# Mutational analysis of a minibinder against an IS200/IS605 family transposase

A lysine near the end of a helix is the most distinctive residue of this site on the target, an IS200/IS605 family transposase from Chloroflexota. The starting design, an 81-residue minibinder, surrounds it with nonpolar, polar and acidic side chains. All structures and binding effects described here are computed, not measured.

Target sequence: MPYWQLFYHVVWATKNRTPLLTPEVEPIIYGFLRSKAIKMEATVFALNGTVDHVHMVVAIPPKIAVAKFIGQVKAVASTRFNKSGLSPTPFFWQEEYAVFSFDRKRLPNYIAYVERQKEHHTQGTTIPVLERTNGGIIRAVCEPATVYAVEEERWRQELLLLSELT

Starting binder sequence: GKEKEMKKFQKAFRKQNAKTEKILKKEYPQVSNVDLYLIVALVIFDADHYANENGSDPTIEDYPISSFVKEARKGIEKFLQ

Folding the sequences together gives this model.
């Protein structure tokens, strides 16, 4: 039996950030996400978000590529929701996602942040690096390498705020 | 085409889900409507997946309601632990 502790924060949005995750839809989509994650032998520690995006704190077995896990939980949830016919409006995710790994001692901080997502967005206490749903494109053809180093340091500083918000 | 096949599945899904929920709601009135819907939906989607994997001619509307009730009861009991 291999020994592993692989913890991730994953975030992604609905397609075009359409507010599809209404109070009626959200628990159904979350149920499908959780169910698929469990079938893939992952452990979901937290799952929450707003009308237009989702955060998941999850441990993923090393036998499963992170991209495959994220792609399959997203695809299965949207497909099952659309096949159920519960809503006449089709449900689509964005194609992209963002993922960070973190060590076990930070797990309570990530769980607390994700569990309070709706409060954070109402109060303006979000952590920007944890809210980006894609990598974005930075074109630095005319800029020195220090521009990239500044952005690296900033996202690390933003993650340090996590302990203060929990 | 695919749209007509999807609408046919949606109709069957809603019918089978509603019948199964009605039976189990009487047995488990403490389970919320949303949780009951989810547990039953997952059972029906598992059955649909199995049928597709094995090339079965039966669709979800051909499954006896007692089969869905039996599997969903297991899911409810695990949920209540």
């Amino acid at each position: 039996m291999p020994y592993w502790q692989l913890f991730y924060h994953v975030v992604w949005a609905t397609k075009n950030r359409t507010p599809l995750l209404t109070p009626e839809v959200e628990p159904i989509i979350y149920g499908f996400l959780r169910s698929k994650a469990i079938k893939m032998e992952a452990t979901v520690f937290a799952l929450n978000g707003t009308v237009d995006h989702v955060h998941m704190v999850v441990a993923i077995p090393p036998k499963i590529a992170v991209a495959k896990f994220i792609g399959q939980v997203k695809a299965v949830a949207s497909t099952r929701f659309n096949k159920s016919g519960l809503s006449p409006t089709p449900f689509f995710w964005q194609e992209e996602y963002a993922v960070f790994s973190f060590d076990r001692k930070r797990l309570p901080n990530y769980i607390a942040y994700v569990e309070r997502q709706k409060e954070h967005h109402t109060q303006g206490t979000t952590i920007p690096v944890l809210e980006r749903t894609n990598g974005g494109i930075i074109r630095a053809v005319c800029e020195p390498a220090t521009v990239y180093a500044v952005e690296e340091e900033r996202w690390r500083q933003e993650l340090l705020l996590l302990s203060e918000l929990t | 085409g695919k749209e007509k096949e999807m609408k046919k599945f949606q109709k069957a899904f809603r019918k089978q889900n509603a019948k199964t929920e009605k039976i189990l709601k009487k047995e488990y009135p403490q389970v919320s409507n949303v949780d009951l819907y989810l547990i039953v939906a997952l059972v029906i989607f598992d059955a649909d997946h199995y049928a597709n994997e094995n090339g079965s001619d039966p669709t979800i509307e051909d499954y006896p309601i007692s089969s869905f009730v039996k599997e969903a009861r297991k899911g409810i009991e695990k949920f209540l632990q």

That lysine is target K83, and the binder reaches it from both helix 1 and helix 2. Each mutant is made from, and compared with, the current lead, which is initially the starting design.

## Y to E at position 37

Binder Y37, in helix 2, rests against target I28. Taken on its own, mutation to E appears to strongly disfavor predicted binding. The mutant has no reliably modelled binding mode. Glutamate probably fails to cover the nonpolar isoleucine as the aromatic ring does, and its charge is costly to remove from water.

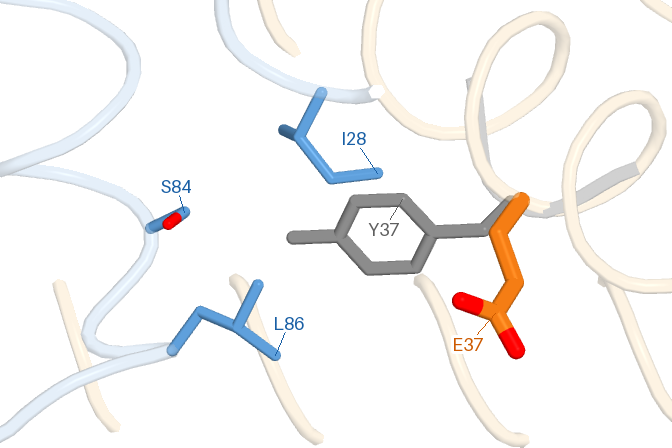
Y to E at position 37, overlaid on the lead's pose, with the old side chain gray, the new one orange and target I28, S84 and L86 blue. Here and below, any dashes link polar atoms that lie close in one sampled model; the description keeps to bonds found in a majority of the models.

## Q to M at position 10

Binder Q10, in helix 1, hydrogen-bonds to the backbone of target N82 and contacts K83 and G85. Following mutation to M, the target is expected to be bound far more weakly than by the current lead. No dependable complex emerges. Methionine has a similar length but no amide, which points to the lost hydrogen bond as the cause.

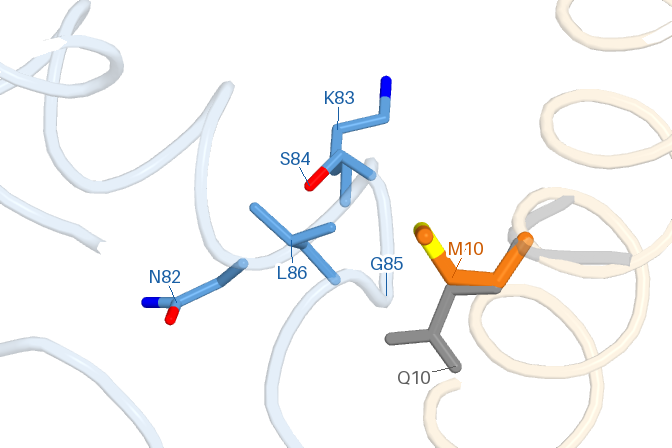
Q to M at position 10, overlaid on the lead's pose beside target N82 through L86.

## F to E at position 45

Binder F45, in helix 2, sits among target F32, R80, K83 and S84. Mutation to E renders the binder much less potent in predicted binding, and its placement becomes uncertain. Despite the basic residues nearby, this spot seems to need a ring against the target's phenylalanine and the aliphatic stems of its arginine and lysine.

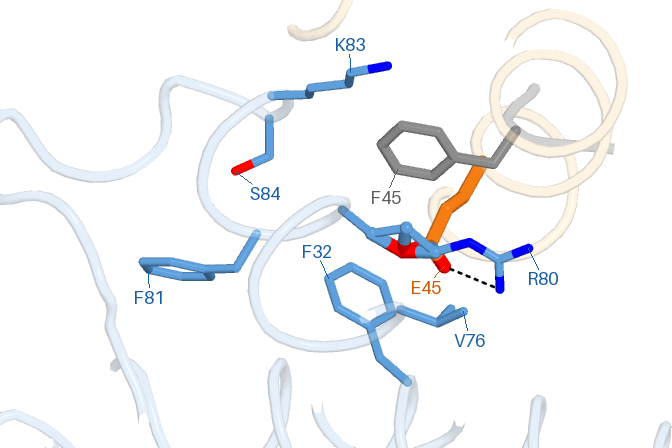
F to E at position 45, with target F32, V76, R80, F81, K83 and S84.

## V to A at position 34

Binder V34, in helix 2, touches target P27. With the current lead as reference, predicted affinity decreases following mutation to A. The mutant's contacts cannot be assigned with confidence, but alanine may be too short to maintain nonpolar contact with the proline ring.

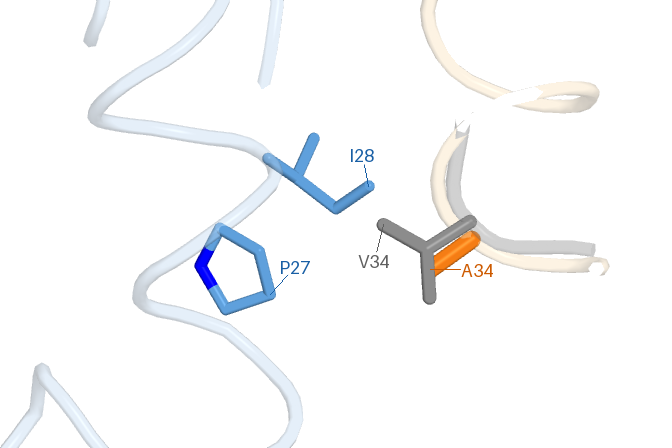
V to A at position 34, with target P27 and I28.

## A to L at position 41

Binder A41, in helix 2, lies against target F32. Mutation to L greatly hurts computed binding and leaves no well-defined complex. Leucine is chemically compatible with an aromatic ring, so size is the likelier problem: it may hold the helix away from a surface that alanine lets it approach.

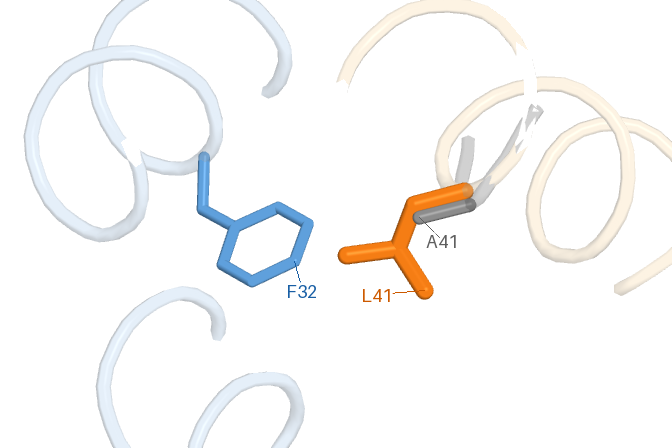
A to L at position 41, superimposed on the lead's pose beside target F32.

## D to E at position 48

Binder D48, in helix 2, forms a salt bridge with target K83. Taken on its own, mutation to E appears to weigh heavily against modelled binding. The bound arrangement is unresolved. Because the charge is unchanged, the extra methylene may misalign the carboxylate, though the contacts do not explain so large an effect.

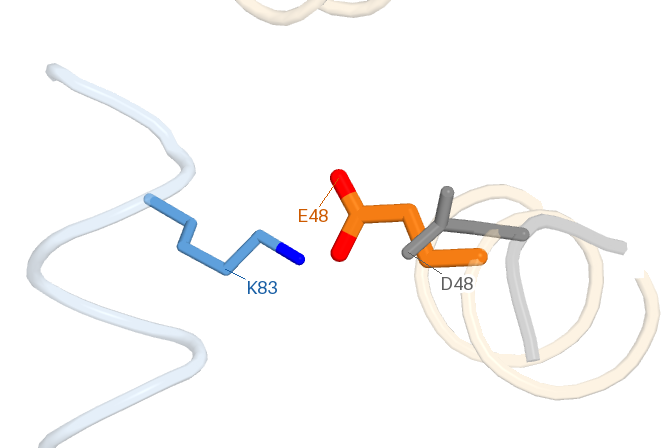
D to E at position 48, overlaid on the lead's pose beside target K83.

## F to Q at position 9

Binder F9, in helix 1, leans on target K83. Following mutation to Q, the target is predicted to be bound much less well than by the current lead. The mutant cannot be placed reliably. A flexible, polar amide is probably a poor substitute for a flat ring alongside the lysine.

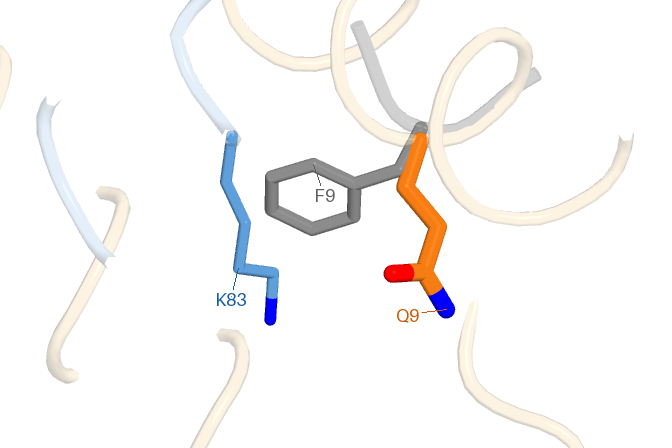
F to Q at position 9, superimposed on the lead's pose beside target K83.

## F to G at position 9

Mutation of binder F9 to G removes the side chain that meets target K83. This renders the binder far less potent in modelled binding, again without a trustworthy complex. Glycine may loosen helix 1, but the simplest reading of both mutations here is that the ring's packing matters.

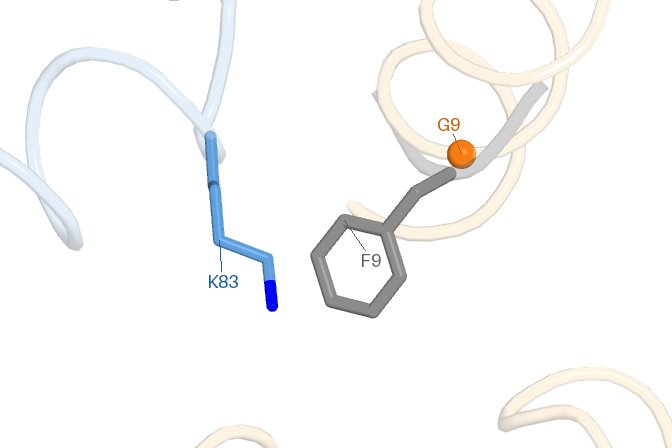
F to G at position 9, overlaid on the lead's pose beside target K83.

## R to Y at position 14

Binder R14, in helix 1, only grazes target S84 and G85. Following mutation to Y, computed affinity falls sharply relative to the current lead, and the binder's orientation is uncertain. Losing such marginal contacts hardly accounts for this. The rigid ring may instead crowd the start of the target's loop.

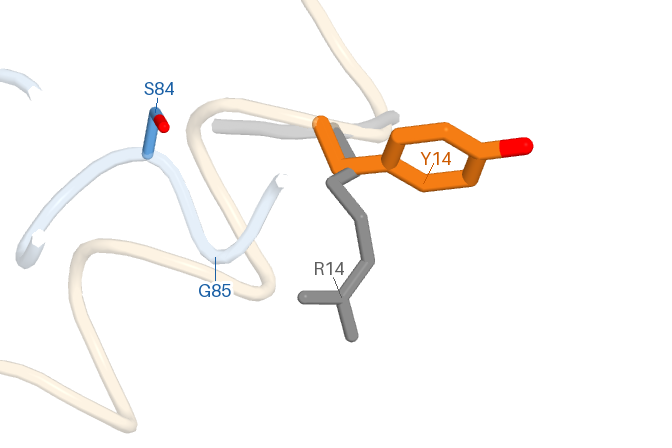
R to Y at position 14, superimposed on the lead's pose beside target S84 and G85.

## Q to L at position 10

Mutation of binder Q10 to L places a branched hydrocarbon where the amide meets target N82, K83 and G85. It severely hurts predicted binding, and no new contacts can be trusted. Like methionine, leucine cannot replace the side-chain hydrogen bond to the target backbone, which probably underlies both results.

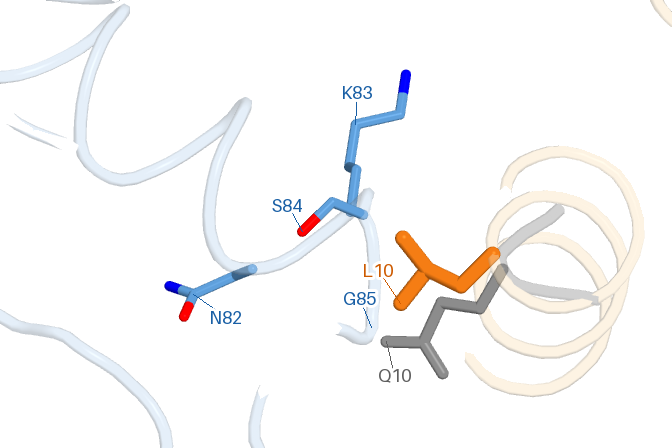
Q to L at position 10, overlaid on the lead's pose beside target N82 through G85.

## M to Q at position 6

Binder M6, in helix 1, lies along target K83. Taken on its own, mutation to Q appears highly unfavorable for predicted binding. The modelled complex is unreliable. Since the two side chains are similar in size, the result suggests that nonpolar cover for the lysine matters here. The starting design remains the current lead.

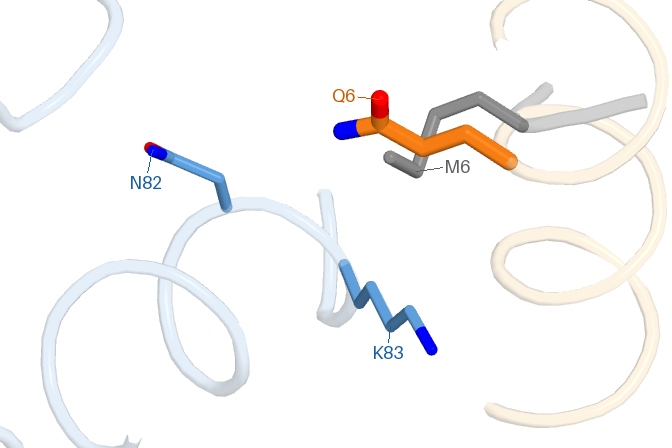
M to Q at position 6, with target N82 and K83.

## R to K at position 14

Mutation of binder R14 to K keeps the positive charge at a position that just brushes target S84 and G85. Following this change, the target is expected to be bound better than by the current lead. Binder K14 sits against target G85 and hydrogen-bonds to its backbone. A slim chain ending in a small amine may reach this loop more easily than either arginine or tyrosine. This mutant becomes the current lead.

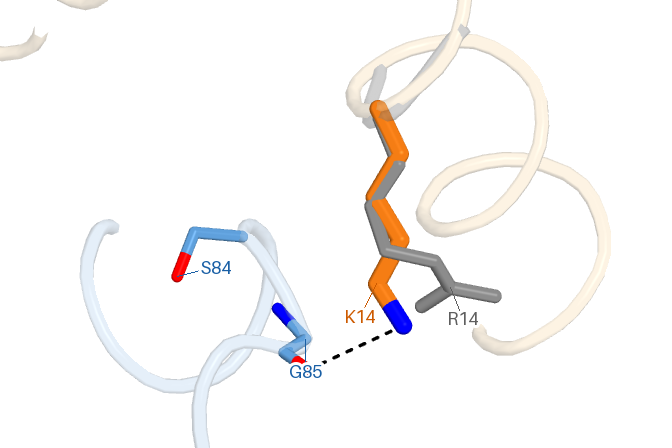
R to K at position 14, with target S84 and G85.

## D to K at position 46

Binder D46, in helix 2, forms salt bridges with target K39 and R80. Mutation to K renders the binder much less potent in computed binding, with no clear bound geometry. Reversing the charge presumably replaces attraction to these basic residues with repulsion.

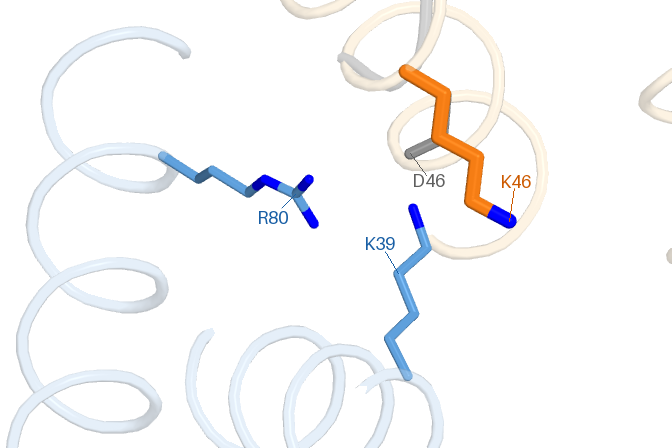
D to K at position 46, superimposed on the lead's pose beside target K39 and R80.

## Q to E at position 10

Mutation of binder Q10 to E puts a carboxylate in place of the amide that bonds to the backbone of target N82. Against the current lead, predicted affinity decreases steeply, and the interface is poorly defined. Glutamate keeps the shape of glutamine but cannot donate a side-chain hydrogen bond. Together with methionine and leucine, it suggests that this position needs a donor.

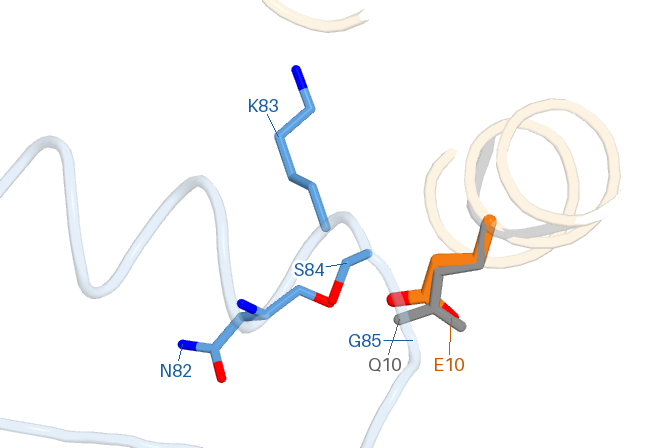
Q to E at position 10, overlaid on the lead's pose beside target N82 through G85.

## D to L at position 46

Mutation of binder D46 to L substitutes a neutral side chain for the acid paired with target K39 and R80. It greatly hurts modelled binding and yields no convincing complex. Since leucine and lysine both fare poorly, losing the salt bridges may be enough even without charge reversal.

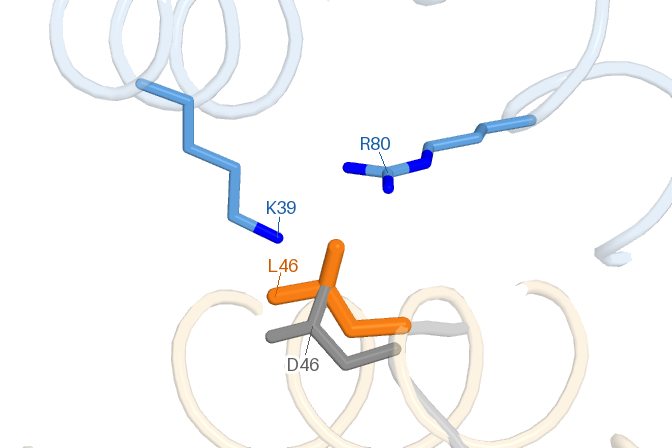
D to L at position 46, superimposed on the lead's pose beside target K39 and R80.

## L to D at position 42

Binder L42, in helix 2, contacts target F32 and S35. Taken on its own, mutation to D appears to strongly favor predicted binding. Binder D42 hydrogen-bonds to target S35 and forms salt bridges with K39 and R80. These polar interactions probably outweigh the lost packing against F32, since the position borders the target's basic patch. Elsewhere, binder V34 loses its contact with target P27. This mutant, which also carries K14, becomes the current lead.

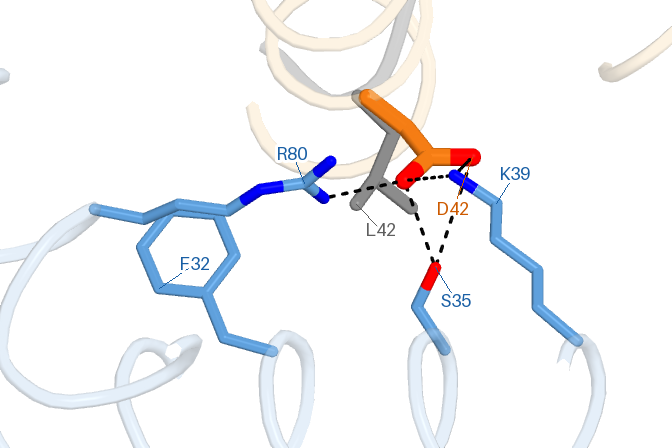
L to D at position 42, with target F32, S35, K39 and R80.

## H to D at position 49

Binder H49, in helix 2, makes no persistent contact with the target. Following mutation to D, the target is predicted to be bound better than by the current lead. Binder D49 forms a salt bridge with target R80, which already pairs with binder D42 and D46. The gain likely comes from extending the acidic face of the helix by another turn. The mutation is retained.

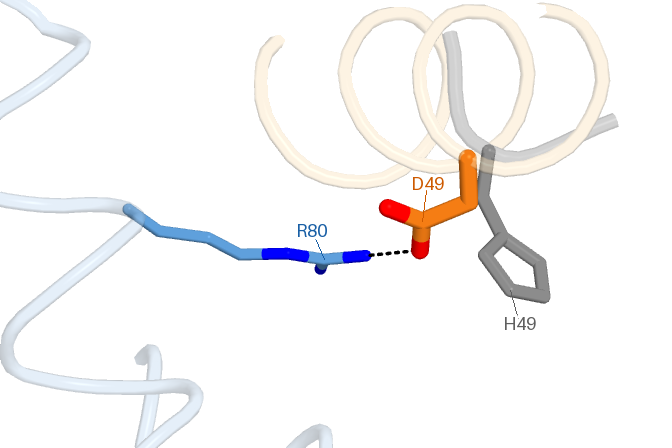
H to D at position 49, with target R80.

## The design combining K14, D42 and D49

The best design overall carries R to K at position 14, L to D at position 42 and H to D at position 49. Its predicted binding is far better than that of the starting design, and its interface is modelled with confidence.

Final binder sequence: GKEKEMKKFQKAFKKQNAKTEKILKKEYPQVSNVDLYLIVADVIFDADDYANENGSDPTIEDYPISSFVKEARKGIEKFLQ

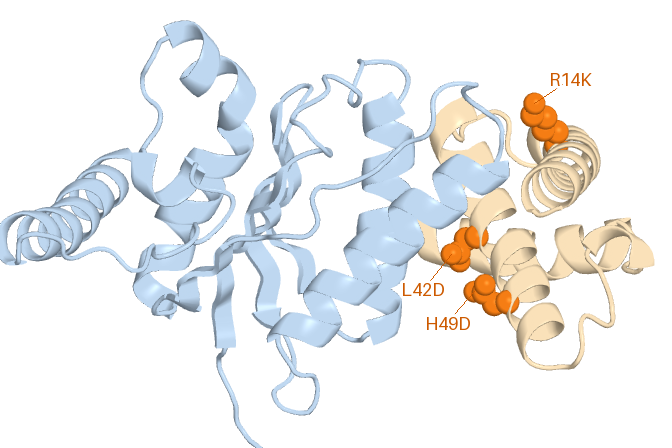
The whole final complex, with the target pale blue, the binder pale orange and the side chains that differ from the start as orange spheres.

## What this target wants from a binder

The predictions favor an acidic stripe along binder helix 2. Aspartates at positions 42 and 46 pair with target K39 and R80, one at 49 pairs with R80, and one at 48 pairs with K83. Basic or nonpolar replacements at 46 are disfavored, and at 48 even glutamate is a poor substitute.

Beside this stripe, the predictions favor nonpolar packing: binder F45 among target F32, R80, K83 and S84, binder Y37 against target I28 and L86, and a small residue at 41 facing target F32. Glutamate at 37 or 45 and added bulk at 41 are best avoided. Valine is preferred to alanine at 34 in the starting design, although its contact is absent from the final complex. Binder F13 and L38 also line the interface, but no mutant tests them.

On helix 1, the predictions favor M6 and F9 as nonpolar cover for target K83, and hydrogen-bond donors for the neighboring target backbone: glutamine at 10 for N82, and lysine at 14, in preference to arginine or tyrosine, for G85. Glutamine at 6 or 9, glycine at 9 and loss of the amide at 10 are all expected to weaken binding greatly.